# Binding the P99–F113 face of a Pontibacter receiver domain

The target is a response regulator receiver domain-containing protein from Pontibacter. The site poses a mixed chemical problem. Target residues P99, L102, A103 and F113 offer greasy surface, but N97 and N115 are polar, and charges sit around them: D107 and E129 are acidic, K122 is basic. A binder must cover the greasy part without leaving the polar groups poorly matched.

Target sequence: MNKLTNILLVDDDPIANYVNKTLLEKIDGVEQVTTAPNGKVALQLLEQQTSPNNTPDLILLDINMPVMNGIEFMQAYKELAIEGKETIKVIILTTSNHPRDLACFTDLPIAGFLNKPLTSGKISGLLDEHFPA

The binder is a 63-residue minibinder.

Starting binder sequence: NPHTMYRLLMRFRKRRGDKLLRIELYHDSEGKYFVTVMNLATGFFPLTRFDTLRQALDYIEAQ

Modelled complex:
Amino acid sequence: MNKLTNILLVDDDPIANYVNKTLLEKIDGVEQVTTAPNGKVALQLLEQQTSPNNTPDLILLDINMPVMNGIEFMQAYKELAIEGKETIKVIILTTSNHPRDLACFTDLPIAGFLNKPLTSGKISGLLDEHFPA
Amino acid sequence: NPHTMYRLLMRFRKRRGDKLLRIELYHDSEGKYFVTVMNLATGFFPLTRFDTLRQALDYIEAQ
Repeated sequence: MNKLTNILLVDDDPIANYVNKTLLEKIDGVEQVTTAPNGKVALQLLEQQTSPNNTPDLILLDINMPVMNGIEFMQAYKELAIEGKETIKVIILTTSNHPRDLACFTDLPIAGFLNKPLTSGKISGLLDEHFPA
Repeated sequence: NPHTMYRLLMRFRKRRGDKLLRIELYHDSEGKYFVTVMNLATGFFPLTRFDTLRQALDYIEAQ
């Protein structure tokens, strides 16, 4: 049974990061919410882990970011070899539910999509679906 | 592919236990099918690609 302890939040918008981190830190049991401003920093954080306790349980990933966008991150992430990778849930944060915007993710190792904005209600539903007690 | 066109074929709601789902089926100009299954309470949804209409319809029926 996977427990939600560590979250990696990947978004280039510092306001979105602040708001979402604040919401996520209120989740009982969450010990760490780490932010990355793009896919390159997110990959570096994952590659630098030296303990399985630091591997995120959940990655919340925005699509449009400079340097390395969400698609490019997922392509590199697919090939990344880290301990515990198979238990990581990757969820794409998006304003769209249309395949014209999202079809590129269909062959990538994601759990699914969540429409923005992130809210307490959506967080509760996410926990019930992917991190049941 | 930025030139791919999508056509909505089906959109309907389905109750699965205490969840209310919105299911959408699209067909693209390259002949592929895409299904979204959105939990209307949470906004969470997978998106799945299929090679044939039969595969997509079987998937929808299993939801």

At the outset, binder F45 sits in the middle of the interface, on target T94, N97, L102 and F113, and its backbone pairs with that of F113. Binder Y6, Y26, F34 and L47 cover the region around P99, while K19 and R49 form salt bridges with target E129 and D107.

Both the structures and the shifts in binding described here are predictions; none has been measured. Each round changes the current lead, the best design so far, and is compared with it.

## Round 1: K19L + F45M

K19L removes the binder lysine that pairs with target E129. F45M replaces the central phenylalanine, which touches target T94, N97, L102 and F113, with a flexible thioether chain.

If K19L + F45M were made, binding would probably be badly compromised. The starting design remains the current lead. The model gives no reliable placement for the variant, so its new contacts are unknown. Losing a charge partner for E129 and an aromatic ring may both matter; the pair doesn't separate them.

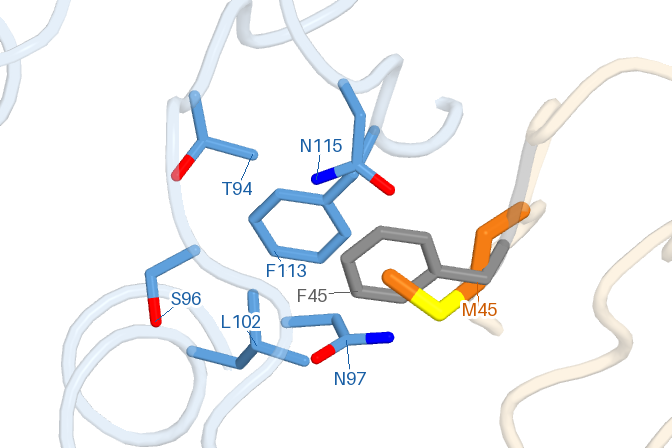
Close-up of F45M near target T94, N97, L102 and F113, with the old side chain gray, the new one orange and target residues blue. In every panel, a dashed line is a polar contact in that particular model; a bond that most other predictions lack is treated as absent in the text.

## Round 2: Y26H + F34S

Binder Y26 rests on target H98 and P99; F34 covers P99, A103 and T106. The substitutions put a smaller, more polar ring at 26 and a very small polar side chain at 34.

Predicted affinity class for Y26H + F34S: compromised. The current lead is retained. The complex isn't placed dependably, but both substitutions shed nonpolar surface that had faced P99, a plausible reason for the loss.

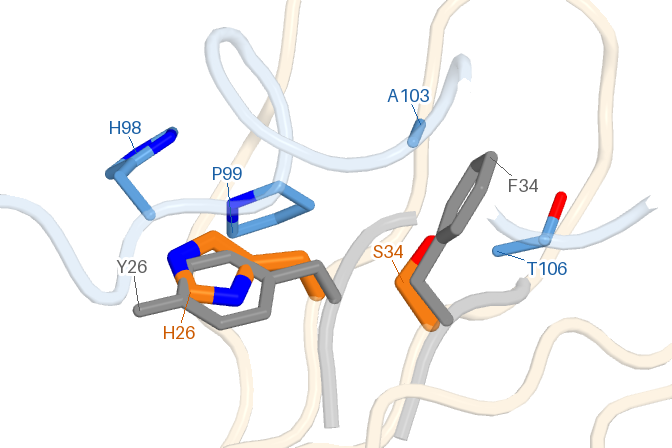
Close-up of Y26H and F34S near target H98, P99, A103 and T106.

## Round 3: R22S + N39H

These binder residues sit at the margin: R22 only grazes target N97, and N39 only grazes E129. Serine removes a positive charge; histidine brings in a ring.

Summed up in a word, the predicted effect of R22S + N39H is "worse". Neither substitution is kept. No trustworthy binding arrangement emerges, and the slight original contacts don't explain the result.

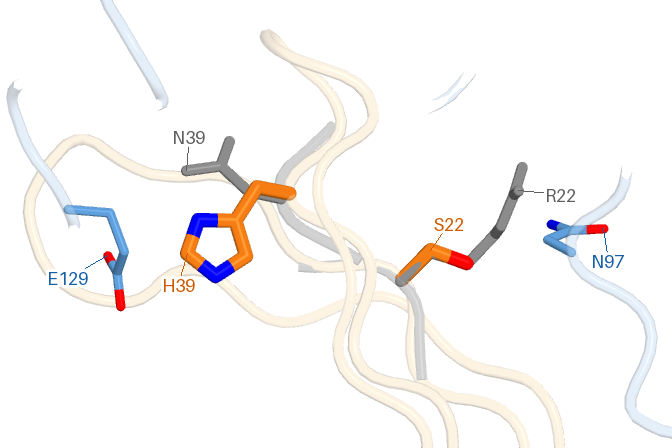
Close-up of N39H and R22S near target N97 and E129.

## Round 4: L47M

Binder L47 lies against target P99, L102, T106 and F113. Methionine is also nonpolar, but longer and more flexible.

Variant L47M is predicted to be affinity-enhancing, and becomes the current lead. M47 touches the same four target residues. Nearby, binder R49 gives up its contact and hydrogen bond with T106. A flexible chain may fit this greasy surface better, though the contact list alone doesn't show why.

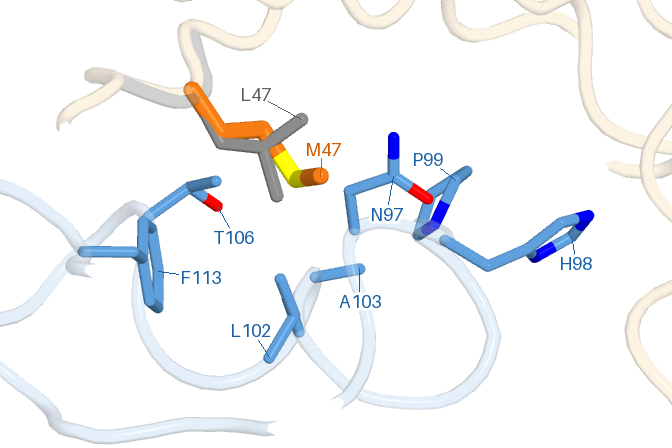
Close-up of L47M near target P99, L102, T106 and F113.

## Round 5: H27K + F34Y

Binder H27 has no steady contact with the target. F34 covers target P99, A103 and T106; tyrosine would keep its ring and add a hydroxyl.

If H27K + F34Y were made, binding would probably be improved. Both substitutions are carried forward. K27 still makes no steady contact, and Y34 keeps all three of its predecessor's. Binder R49 regains its contact and hydrogen bond with T106. The added hydroxyl may suit this partly polar patch, but the gain can't be assigned to either substitution alone.

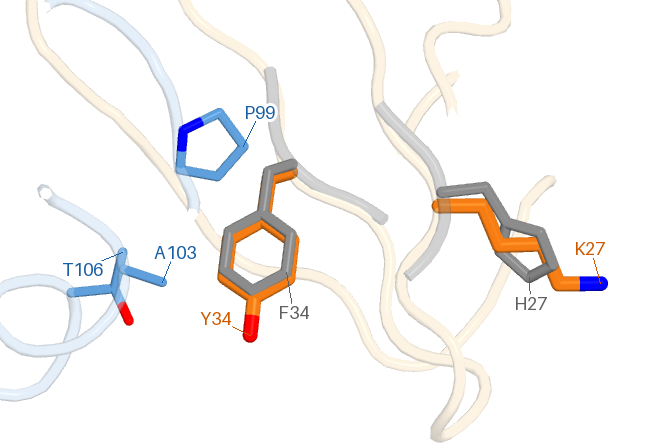
Close-up of F34Y and H27K near target P99, A103 and T106.

## Round 6: N39R + F45Y

Binder N39 again only brushes target E129, so arginine would place a positive charge near an acid. F45, now touching target N97, L102 and F113, would gain a hydroxyl.

The predicted affinity class for N39R + F45Y is strongly compromised, and the current lead stays in place. With no dependable pose, it is unclear whether R39 reaches E129. The pair leaves open which substitution does the harm.

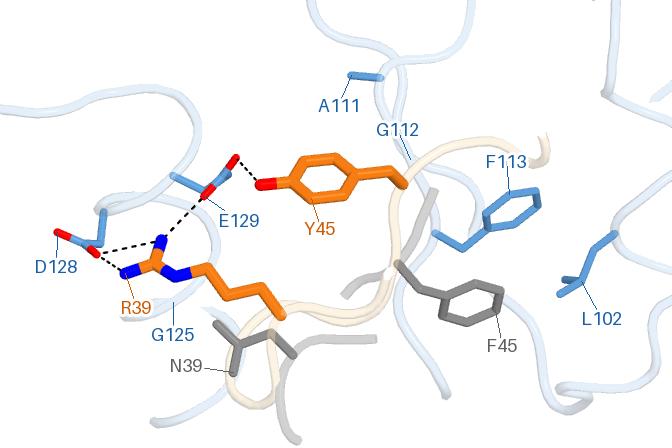
Close-up of F45Y and N39R near target L102, F113 and E129.

## Round 7: G43D + P46Q

Binder G43 has no side chain, but its backbone bonds to that of target N115. P46 lightly meets target A111 and G112. Aspartate adds a negative charge; glutamine adds a polar side chain.

In a word, G43D + P46Q is predicted to be "better", and both substitutions join the current lead. D43 keeps the backbone bond, touches N115 and K122, and forms a salt bridge with K122. The Q46 side chain bonds to the backbone of A111. These polar gains probably outweigh two lost contacts, F44 with A111 and M47 with F113, although the two substitutions aren't tested separately.

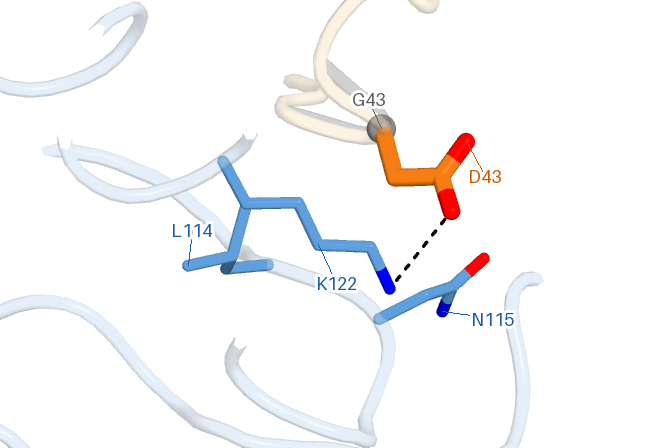
Close-up of G43D near target N115 and K122.

## Round 8: F45Y

Here the tyrosine is tested alone. Binder F45 touches target T94, N97, L102 and F113, and its backbone pairs with F113.

Variant F45Y is annotated, by prediction, as strongly affinity-lowering; phenylalanine stays. Y45 keeps the backbone pairing and gains hydrogen bonds to the S96 backbone and to N115, but loses T94. Binder D43 also loses its backbone bond to N115. The likely reason is that a hydroxyl is poorly suited to a place that favors a plain ring, even when it finds hydrogen-bond partners.

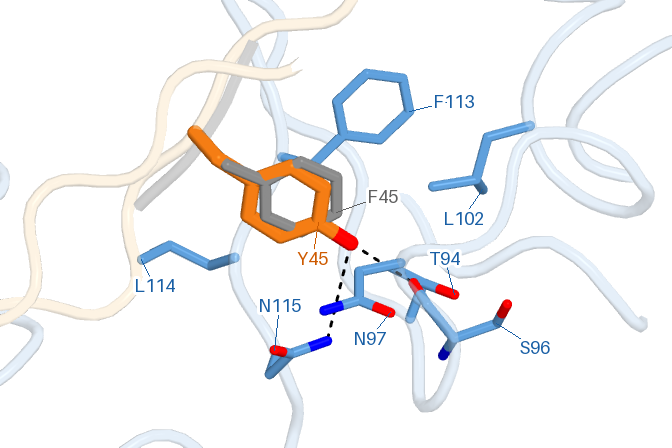
Close-up of F45Y near target T94, S96, F113 and N115.

## Round 9: T36V + M38Q

Binder T36 barely meets target N97, while M38 rests on N97. Valine would make position 36 less polar; glutamine would make position 38 more so.

If T36V + M38Q were made, predicted binding would be essentially untouched. The current lead continues without them. V36 still only skims N97, but Q38 bonds to N97 and N115, and F45 also reaches N115. Two well-matched amides evidently don't guarantee a net gain in this pairing.

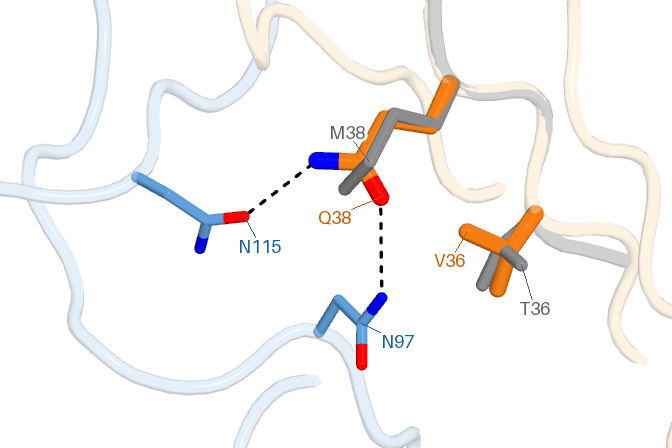
Close-up of M38Q and T36V near target N97 and N115.

## Round 10: Y6F + F45T

Binder Y6 covers target H98, P99 and R100; phenylalanine would remove only its hydroxyl. At F45, threonine would replace the ring with a small, partly polar side chain.

Y6F + F45T falls in the compromised class by prediction, so neither enters the current lead. F6 keeps its contacts and adds A103. T45 retains only the backbone bond to F113, losing all four side-chain contacts. That loss of nonpolar cover is a plausible cause, though Y6F isn't cleared of blame.

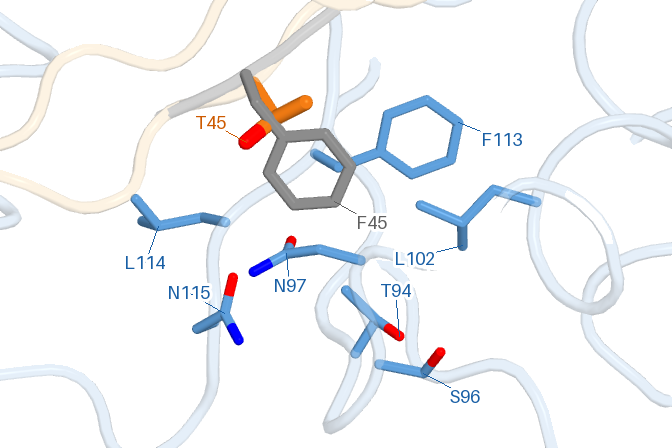
Close-up of F45T near target T94, N97, L102 and F113.

## Round 11: M38Q + F44L

M38Q returns with a new partner. Binder M38 touches target N97; F44 touches I91, G112 and H130. Leucine would be smaller and without a ring.

The one-word prediction for M38Q + F44L is "better", and both substitutions are adopted. Q38 bonds to N97 and N115. L44 shifts to L114 and E129, while F45 adds N115 and M47 regains F113. Polar matching at 38 and a smaller nonpolar group at 44 may work together; their shares remain unknown.

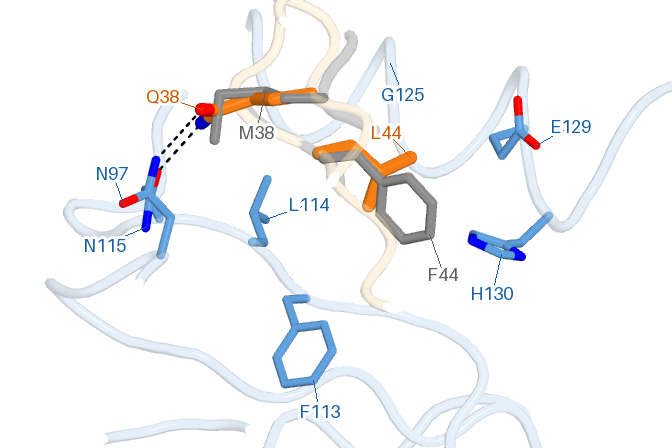
Close-up of F44L and M38Q near target N97, L114, N115 and E129.

## Round 12: Q38N + R49H

Binder Q38 bonds to target N97 and N115. R49 touches T106 and forms a salt bridge with D107. Asparagine keeps the amide on a shorter chain; histidine is shorter than arginine and less reliably charged.

Q38N + R49H is predicted to be an affinity-lowering variant, and the current lead holds. N38 scarcely meets N97 and N115, while H49 keeps a hydrogen bond to D107 but not the salt bridge. Reduced reach at 38 and weaker charge pairing at 49 could each contribute.

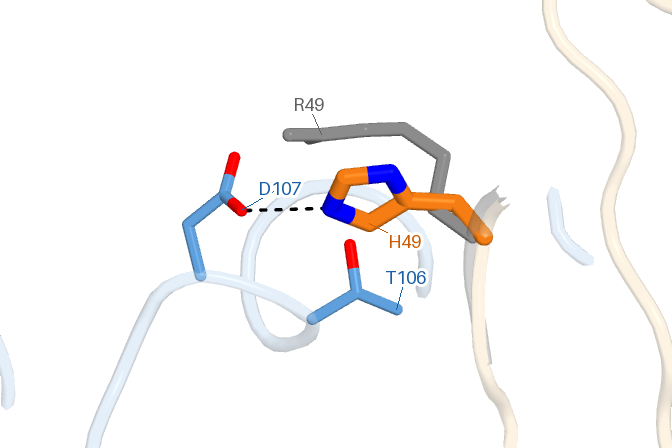
Close-up of R49H near target T106 and D107.

## Round 13: Y6A + D43W

Binder Y6 now covers target H98, P99, R100 and A103. D43 pairs with the N115 backbone and forms a salt bridge with K122. Alanine removes a ring; tryptophan swaps a charge for a large one.

If Y6A + D43W were made, binding would probably be compromised. Y6 and D43 are retained. A6 keeps P99 and gains a backbone bond to H98; W43 still touches N115 and K122 but has neither the salt bridge nor the backbone bond. Binder H3 picks up new contacts with R100 and A103, evidently without making up the loss.

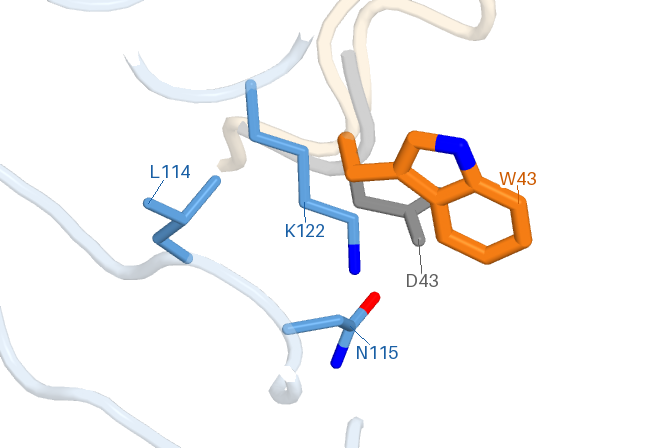
Close-up of D43W near target N115 and K122.

## Round 14: M5Q + F45L

Binder M5 has no steady target contact. F45 touches target T94, N97, L102, F113 and N115; leucine stays nonpolar but lacks the ring.

Predicted affinity class for M5Q + F45L: compromised, with no change to the current lead. Q5 remains without steady contact. L45 keeps N97, F113 and the backbone bond, but loses T94, L102 and N115. Nonpolar character alone may not replace the ring's coverage.

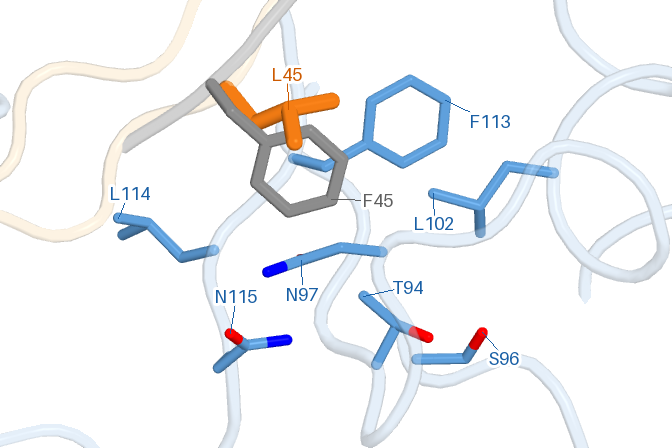
Close-up of F45L near target T94, N97, L102 and F113.

## Round 15: L44I + F45W

Binder L44 touches target L114 and E129; isoleucine is similarly greasy but branched differently. F45 would become the larger, aromatic tryptophan.

In a word, L44I + F45W is predicted to be "worse", and by a large margin. The current lead survives. I44 touches L114 and L126. W45 bonds to N115 but loses T94, and Q38 loses both its hydrogen bonds. The extra bulk at 45 may disturb its surroundings, though L44I could also contribute.

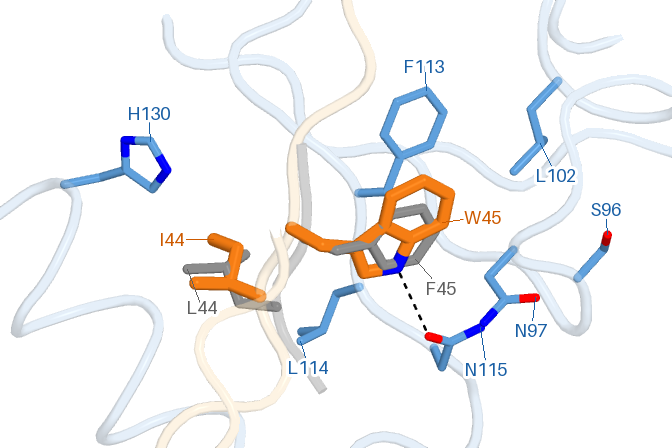
Close-up of F45W and L44I near target N97, F113, L114 and N115.

## Round 16: Y6H

This round tests binder position 6 alone. Y6 covers target H98, P99, R100 and A103; histidine is a smaller, more polar ring.

Variant Y6H is annotated as affinity-lowering in the prediction, so tyrosine stays. H6 keeps H98, P99 and R100 but loses A103. Less nonpolar surface is the likely reason.

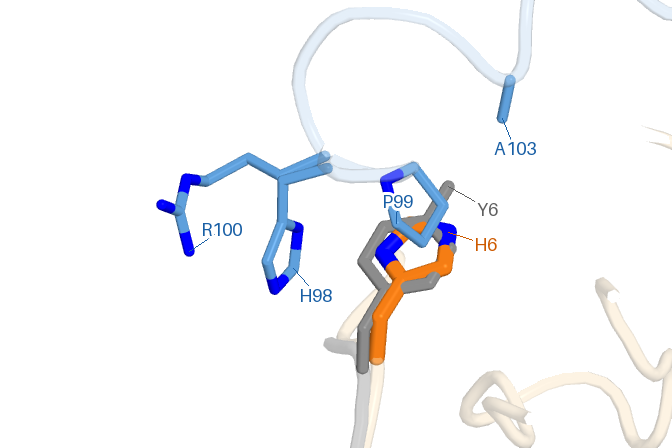
Close-up of Y6H near target H98, P99, R100 and A103.

## Round 17: M47L

This substitution restores the starting leucine in the present context. Binder M47 touches target P99, L102, T106 and F113.

If M47L were made, predicted binding would probably be about the same. Methionine is kept. L47 touches the same four residues, consistent with either nonpolar chain serving here now.

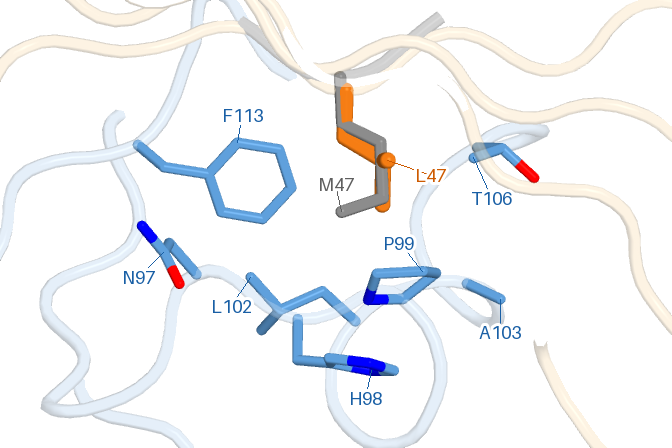
Close-up of M47L near target P99, L102, T106 and F113.

## Round 18: Y34F + F45R

Binder Y34 covers target P99, A103 and T106; phenylalanine would remove its hydroxyl. At F45, arginine would put a long, charged chain where a ring meets T94, N97, L102, F113 and N115.

The predicted affinity class for Y34F + F45R is severely compromised, and neither is accepted. F34 loses P99. R45 bonds to N97 but gives up its other side-chain contacts, and Q38 loses both hydrogen bonds. A charge in place of the central ring is a likely problem, but the pair leaves Y34F's share unresolved.

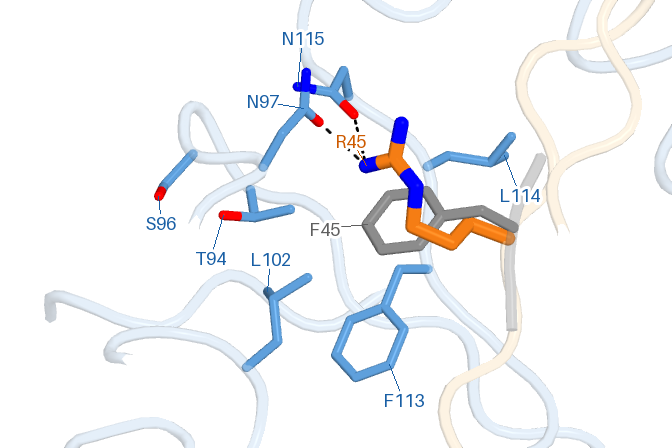
Close-up of F45R near target T94, N97, L102 and F113.

## Round 19: D43N + R49I

Binder D43 forms a salt bridge with target K122, and R49 forms one with D107. Both substitutions remove the charge while leaving a side chain of moderate size.

In a word, D43N + R49I is predicted to be "worse"; the current lead is unchanged. N43 still touches N115 and K122, and I49 still touches T106, but both salt bridges are gone, as is D43's backbone bond to N115. Lost charge pairing is the simplest explanation, without saying which site matters more.

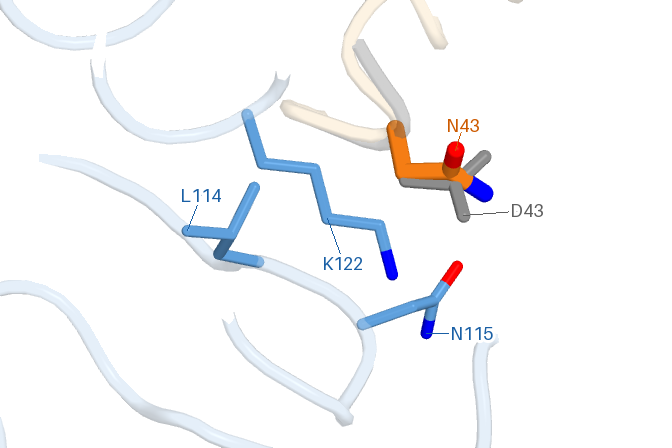
Close-up of D43N near target N115 and K122.

## The overall best design

The best design is the lead from M38Q + F44L, which also carries L47M, H27K, F34Y, G43D and P46Q. Its predicted binding is far better than the starting design's.

Final binder sequence: NPHTMYRLLMRFRKRRGDKLLRIELYKDSEGKYYVTVQNLATDLFQMTRFDTLRQALDYIEAQ

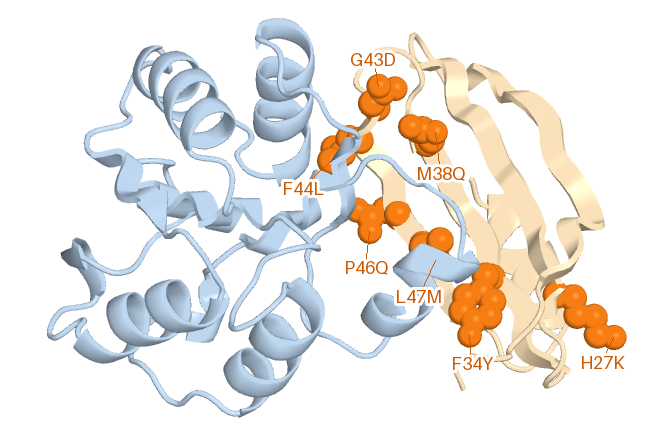
The whole final complex, with the target pale blue, the binder pale orange and side chains that differ from the start as orange spheres.

## What this target wants from a binder

The predictions favor phenylalanine at binder position 45, against target T94, N97, L102, F113 and N115. Every replacement tried there accompanies a loss. Tyrosine fails even alone; methionine, threonine, leucine, tryptophan and arginine were tested only in pairs, so their individual costs are less certain.

Around target P99, they favor aromatic side chains. Tyrosine at 6 is supported by the single Y6H test. Tyrosine at 34 and at 26 has only paired evidence. Position 47 wants a flexible nonpolar chain: methionine helped early, but leucine later did about as well.

At the polar edge, the favored pattern is aspartate at 43 facing K122, glutamine at 38 reaching N97 and N115, and glutamine at 46 bonding to the A111 backbone. Arginine at 49 suits D107, and lysine at 19 suits E129. Leucine at 44 belongs to the best combination. All these preferences rest on paired substitutions, so they are guides rather than isolated effects.

The predictions advise against trading the central ring for extra hydrogen bonds, shrinking the aromatics near P99, or removing charges that already have partners. New polar contacts appear most useful at the edge, where they leave F45's nonpolar contacts intact.